Nanobody substitutions at a charged helical site on a CCR4-Not component

A helical surface crowded with lysine and arginine poses an awkward chemical problem. These side chains combine positive tips with long hydrocarbon stems, and a binder that covers them must compensate for the water it displaces. The target here, a bilaterian CCR4-Not complex component containing the Not N-terminal domain, presented such a surface, interspersed with acidic and hydrophobic residues. All structures were predicted, and the binding outcomes were calculated from their interfaces rather than measured.

Target sequence: MAASRKLQGEIDRCLKKVTEGVETFEDIWKKVHNATNSNQKEKYEADLKKEIKKLQRLRDQIKSWIASGEIKDKSTLLDNRKLIETVSDNNSLFITLAF

Starting nanobody sequence: AVQLQASGGGFVQPGGSLRLSCAASGFTYDLDGMGWFRQAPGKEREFVSYIDLDRDDTYYEDSVKGRFTISRDNSKNTVYLQMNSLRAEDTATYYCAATDDPLFGPDTEKYNYWGQGTQVTVSS

Co-folded model of the target and the binder:
């Protein structure tokens, strides 16, 4: 009981951070595309890289939970993993150029 | 070196107030979270409060909600714990903690940096 509630709490915090991180990513993405000088654009591109790394850490944890077998209903975990992977794939050319 | 310096503890009567500070130095990375934990003699270290430094979201253990407030300065390297309406059961050594992992919460094992603690004593 306590261990299951603790694990569910960790999952809930992680999934909230996925939602918030995707929103933050989209906001920064708009700033990169609206930037009017190279210094401003470079700052936003750096912020974007940091956000992608945080999302990838969250994706890695979700992959671990899916693989562990401790979770009966994996549908929400799979949805959030796909969301992160979609964000990362759609931005793949941008990440390559920024690095 | 990486250091967390906690200060602001002391003696206070029940119903009184104290403000704790925790300054982080020596970090070359952005911290994801900082928090306060406490330990009374003979008891396990327990969660008090944490703040998410990216979004400024705050979280509190139920027994301190409405009495304690966690906050930070704009630099992201100093956090505060305003403790109001103090009770005898709040007596403990208060530790600040920090993490550079975005997956953190109320559990002590999620924090990889710890300060030395500051004593808070609430007695009549």
């Amino acid at each position: 009981m306590a261990a299951s509630r603790k694990l569910q709490g960790e999952i809930d915090r992680c999934l909230k951070k996925v939602t918030e991180g995707v929103e933050t990513f989209e906001d920064i993405w708009k700033k990169v595309h609206n930037a009017t000088n190279s210094n401003q654009k470079e700052k936003y591109e750096a912020d974007l890289k940091k956000e992608i790394k945080k999302l990838q850490r969250l994706r890695d944890q979700i992959k671990s939970w899916i693989a562990s077998g401790e979770i009966k209903d994996k549908s929400t975990l799979l949805d959030n993993r796909k969301l992160i992977e979609t964000v990362s794939d759609n931005n793949s050319l941008f990440i390559t150029l920024a690095f | 070196a990486v250091q967390l310096q906690a200060s602001g503890g002391g003696f206070v009567q029940p119903g009184g107030s104290l403000r704790l500070s925790c300054a982080a130095s020596g970090f070359t990375y952005d911290l994801d979270g900082m928090g306060w934990f406490r330990q009374a003699p003979g008891k396990e270290r327990e969660f008090v409060s944490y703040i998410d430094l990216d979004r400024d979201d705050t979280y509190y253990e139920d027994s301190v909600k409405g009495r304690f407030t966690i906050s930070r300065d704009n630099s992201k390297n100093t956090v505060y714990l305003q403790m109001n309406s103090l009770r005898a059961e709040d007596t403990a050594t208060y530790y600040c903690a920090a993490t550079d992992d975005p997956l953190f919460g109320p559990d002590t094992e999620k924090y990889n940096y710890w300060g030395q603690g500051t004593q808070v004593t609430v007695s009549s």

Numbering ran sequentially along each chain, not by an antibody scheme. Initially, the nanobody's binding loops CDR1 and CDR2 offered aspartates to target K16, K17, K50 and K54, while L103 in CDR3 rested against target C14, R57, L58 and Q61. Each design made one substitution in the template, meaning the best design so far, and was compared with it.

The first design, G33L in CDR1, was computed to be strongly unfavorable. The glycine had made no stable target contact, and with leucine the nanobody could not be placed reliably, leaving no contacts to explain the result. The template stayed unchanged.

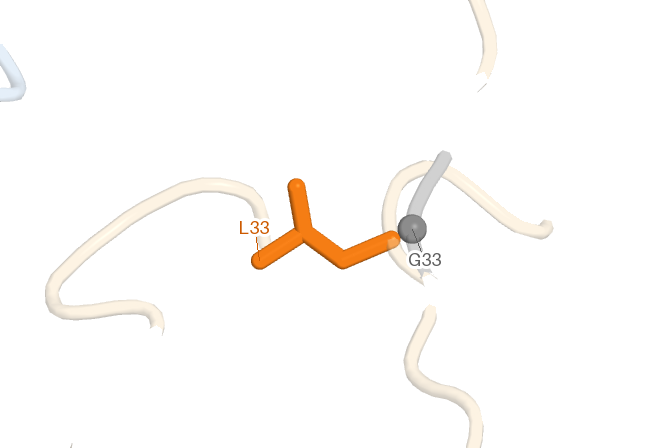
G33L is laid onto the earlier pose, with the old side chain gray and the new one orange; target residues, blue in other close-ups, are too distant to be drawn. These views use one predicted model apiece and draw its polar contacts as dashes; a bond that most other predictions lack is treated as absent in the text.

With D32Q in CDR1, predicted binding was stronger. Aspartate had formed a salt bridge with target K54, whereas glutamine packed against that lysine, and binder R55 lost its hydrogen bond to target T24. A neutral amide may have been less costly to shield from water than a carboxylate. This design became the template.

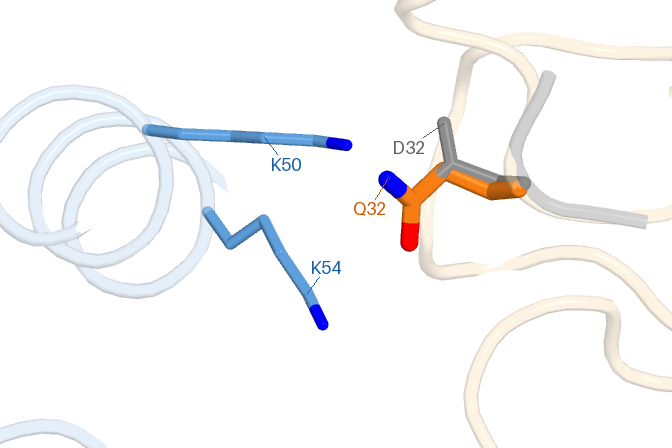
D32Q is shown with target K50 and K54.

The charge reversal R55D in CDR2 left predicted affinity about the same. Arginine had lain against target E20 and paired with its charge, while aspartate put a like charge nearby. Binder D57 ceased to crowd E20, perhaps offsetting that repulsion, although binder E109 also lost its salt bridge to target K6. The template kept arginine.

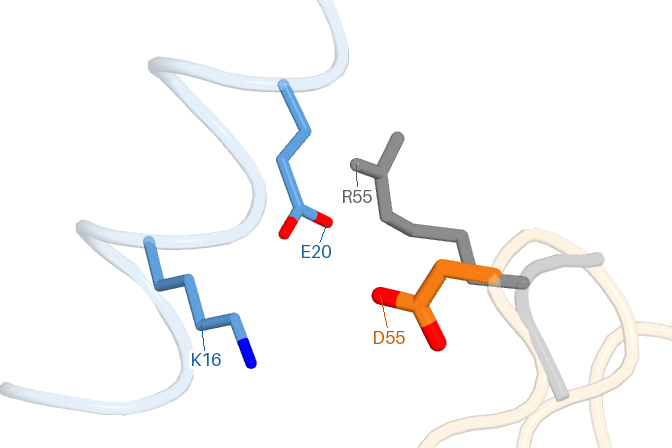
R55D is shown with target K16 and E20.

P102F in CDR3 was predicted to impair binding and was dropped. Proline had fitted against target K54, R57 and L58, but phenylalanine no longer touched K54. Binder Y29 let go of target K50, and binder D101 lost its salt bridge to R57. The larger ring probably displaced its neighbors, at a cost that new contacts, including binder L103 against target W65, did not repay.

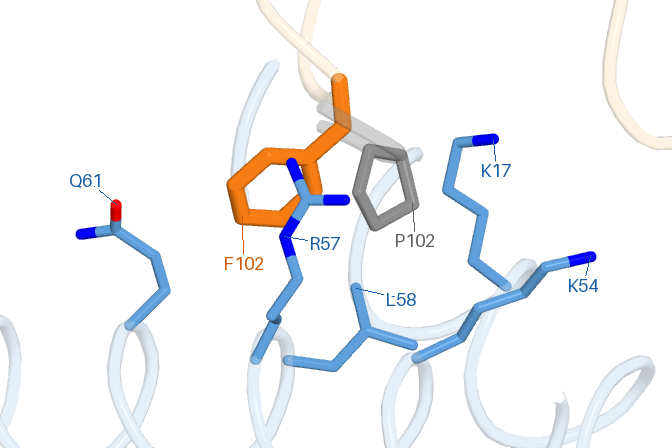
P102F is shown with target K17, K54, R57, L58 and Q61.

The calculation favored P106A in CDR3, which entered the template. Proline had only grazed target R13, and alanine had no lasting contact. Elsewhere, binder Y29 gained a hydrogen bond to the backbone of target A46, binder R55 regained target T24, and binder Y59 settled against R13. Binder D107 and E109 lost their salt bridges to target K6, but D107 also escaped the like charge of target E10. The benefit thus seemed indirect, possibly arising from a less constrained loop.

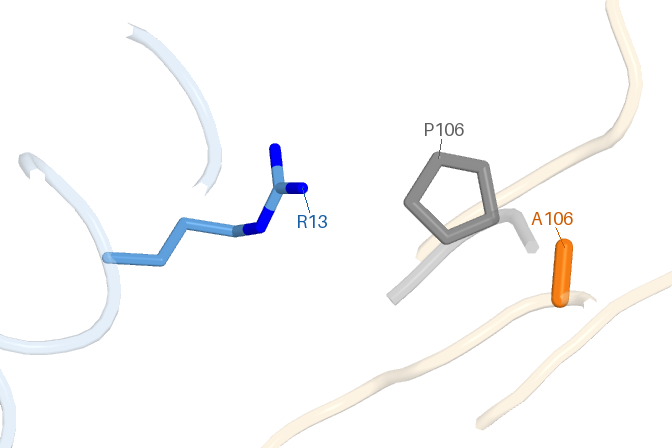
P106A is shown with target R13.

Predicted affinity fell with D101Y in CDR3, so it was not kept. A salt bridge to target R57 gave way to a hydrogen bond to target Q61. Binder D100 took up R57 and binder L103 reached target K17, but these contacts apparently did not replace the original charge pair.

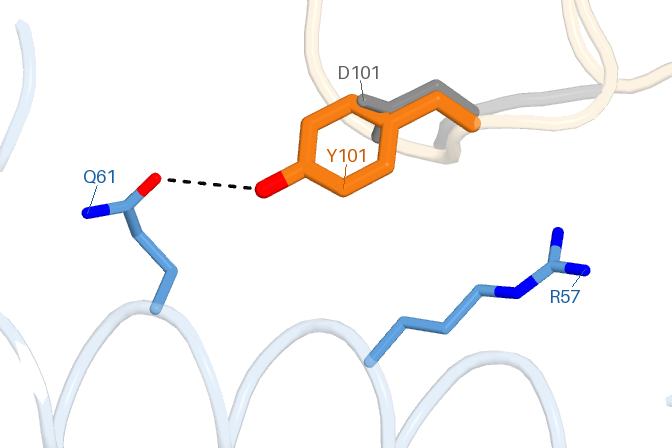
D101Y is shown with target R57 and Q61.

F104Y in CDR3 was heavily disfavored by the calculation and was set aside. Phenylalanine had rested on target R13, whereas tyrosine scarcely reached it, and the nanobody shifted on the target. The added hydroxyl, which needs room and a hydrogen-bonding partner, may have been difficult to accommodate.

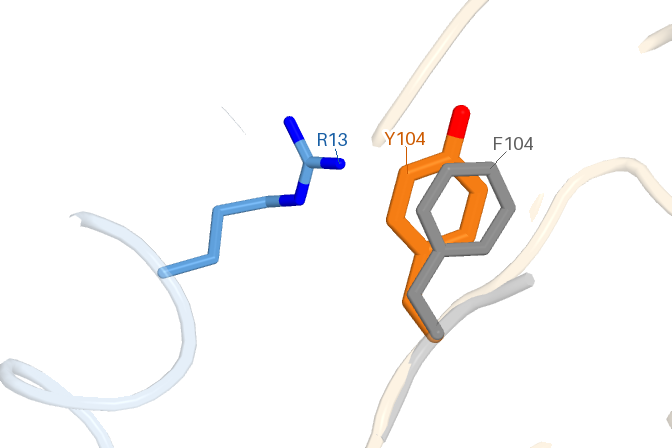
F104Y is shown with target R13.

D101T in CDR3 made predicted binding much weaker. Threonine lay against target R57 without pairing with its charge, and binder D100 again supplied the salt bridge. Binder Y29 lost its bond to target A46, while binder D52 approached the like charge of target E20. Together with the tyrosine design, this suggested that the template benefited from a negative charge at position 101, where aspartate remained.

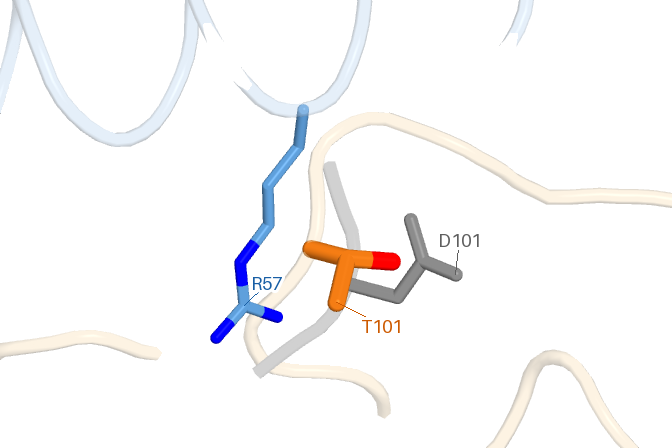
D101T is shown with target R57.

T108A in CDR3 was computed to be roughly neutral and was not carried forward. Neither residue engaged the target consistently, which suggested that the threonine hydroxyl contributed little to the interface.

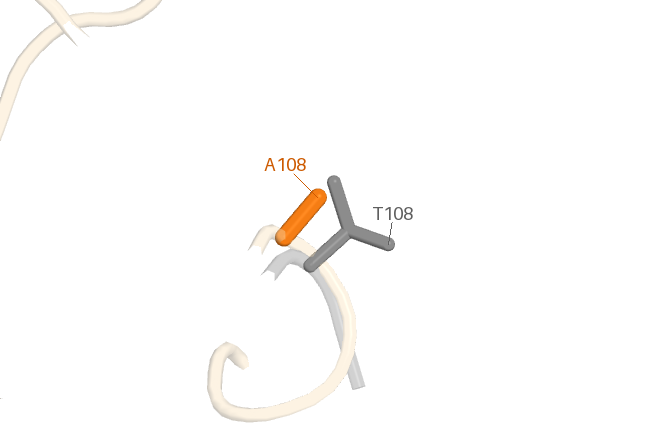
T108A is shown with no target residue close enough to be drawn.

G33L in CDR1 was tried again, now alongside D32Q and P106A, and predicted affinity rose. Where glycine had lacked a stable contact, leucine brushed target R13. Binder Y50 now packed against and hydrogen-bonded to that arginine, and binder D52 gained a salt bridge to it, so leucine may have helped arrange its neighbors around R13. The contrast with the first design suggested a dependence on the intervening substitutions, although their roles were not separated. This design became the template.

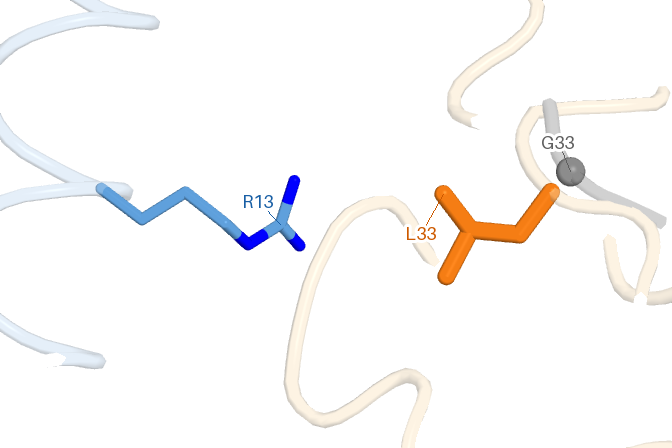
G33L is shown with target R13.

N112D in CDR3 was computed to be unfavorable, and asparagine was retained. The substitution added a negative charge, but neither residue held a target contact, so the contacts did not explain the outcome.

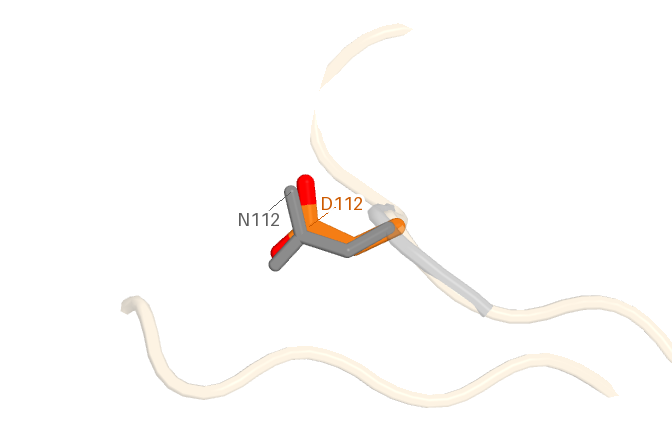
N112D is shown with no target residue close enough to be drawn.

Predicted binding weakened with R55H in CDR2. In this template, arginine lay along target E20, hydrogen-bonded to its backbone and formed a salt bridge with target E23. The shorter, mostly neutral histidine offered only a hydrogen bond to E20. Arginine had not been paired with E23 when R55D was tolerated, so its value may have depended on that reach. It stayed in the template.

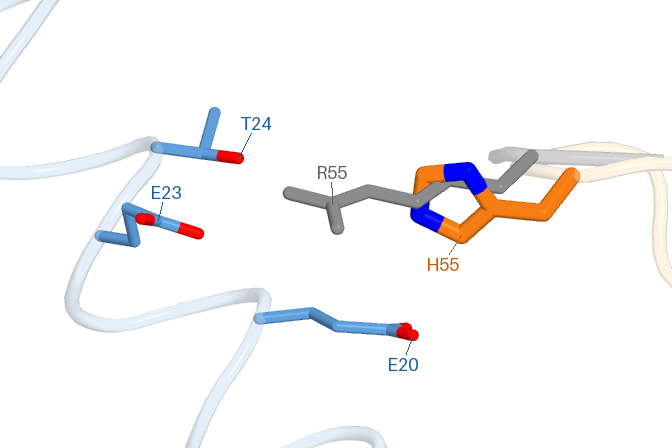
R55H is shown with target E20, E23 and T24.

D52G in CDR2 was predicted to impair binding severely and was discarded. Aspartate had formed salt bridges with target R13 and K17, and without its side chain no dependable binding arrangement emerged. The carboxylate probably helped anchor CDR2 to this basic stretch of helix.

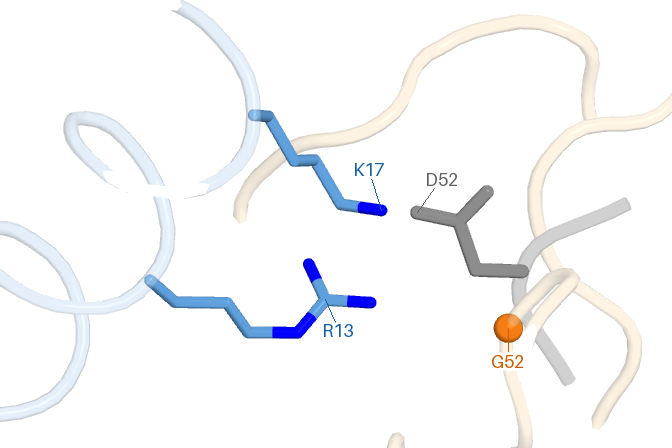
D52G is shown with target R13 and K17.

The calculation disfavored Y29R in CDR1, leaving the template unchanged. Tyrosine had hydrogen-bonded to target D47 and the backbone of target A46 and D47, while leaning on target K50. Arginine preserved a backbone hydrogen bond to K50 and formed a salt bridge with D47, but lost the rest. Binder R55 also switched its salt bridge from target E23 to E20. The new charge pairing seemed worth less than the combined fit of ring and hydroxyl.

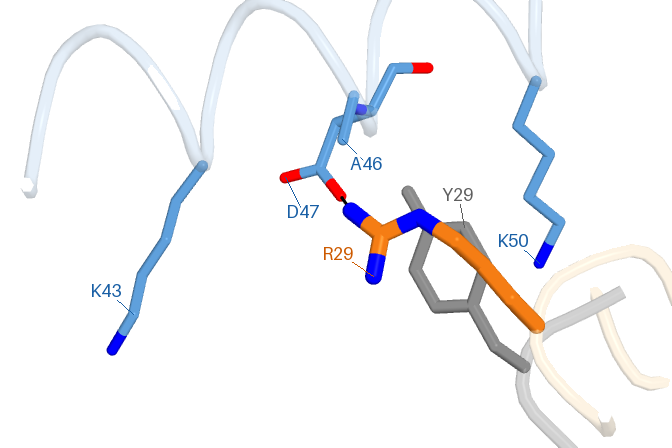
Y29R is shown with target K43, A46, D47 and K50.

With D52T in CDR2, predicted affinity fell sharply, and aspartate again stayed. The salt bridges to target R13 and K17 were reduced to a glancing contact with K17, and binder Y50 lost its hold on R13. A new salt bridge from binder D30 to target K53 did not make up the difference. Like the glycine design, this pointed to a need for the carboxylate.

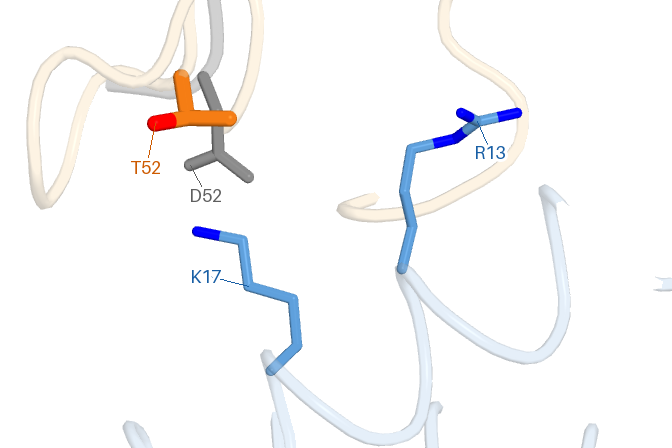
D52T is shown with target R13 and K17.

F104A in CDR3 left predicted binding essentially unchanged and was not adopted. Phenylalanine had contacted target E10, Q61 and W65, with a backbone hydrogen bond to E10, whereas alanine only skimmed target R13. Binder Q32 also parted from target K54. The contacts did not explain why these losses cost so little. Removing the ring may have been easier than adding a hydroxyl, although F104Y was tested in an earlier template.

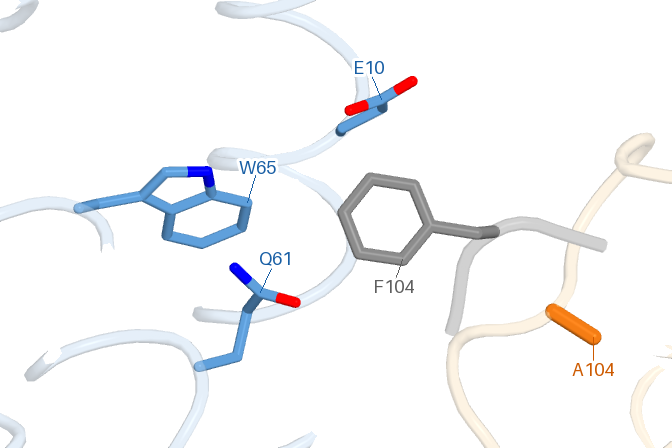
F104A is shown with target E10, Q61 and W65.

The best design overall carried D32Q, G33L and P106A. Its predicted binding was far stronger than that of the starting nanobody, and its interface was modelled with moderate confidence.

Final nanobody sequence: AVQLQASGGGFVQPGGSLRLSCAASGFTYDLQLMGWFRQAPGKEREFVSYIDLDRDDTYYEDSVKGRFTISRDNSKNTVYLQMNSLRAEDTATYYCAATDDPLFGADTEKYNYWGQGTQVTVSS

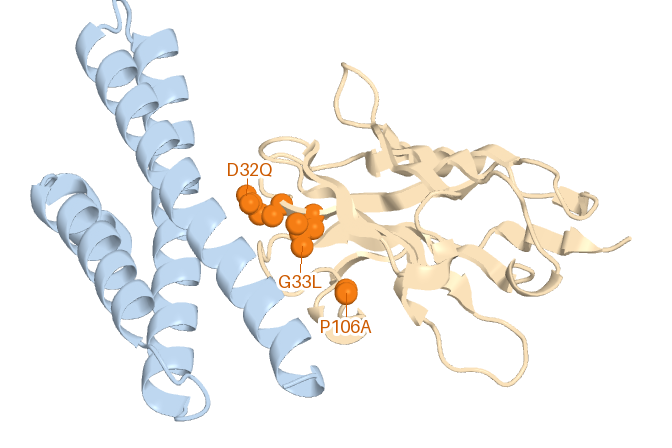
The final complex is shown with the target pale blue, the binder pale orange, and the side chains introduced by D32Q, G33L and P106A as orange spheres.

Overall, the predictions favored a binder that both paired with the target's basic side chains and packed against them. The clearest preference was for aspartate at binder position 52, facing target R13 and K17, with binder Y50 and Y59 against R13. Tyrosine suited binder position 29 near target D47 and K50, neutral glutamine suited position 32 beside target K54, and arginine suited position 55 once it reached target E23. Leucine at binder position 33 was favored only in the later template. Binder D54 and D57 supplied further salt bridges and binder L103 covered target C14 and L58, although these positions were never varied.

In CDR3, the predictions favored proline at 102, alanine at 106 and aspartate at 101, although binder D100 held target R57 in the final model. They argued against phenylalanine at 102, tyrosine at 104 and aspartate at 112. They also argued against choosing residues by charge alone, since the value of a salt bridge on this surface appeared to depend on the packing and hydrogen bonds around it.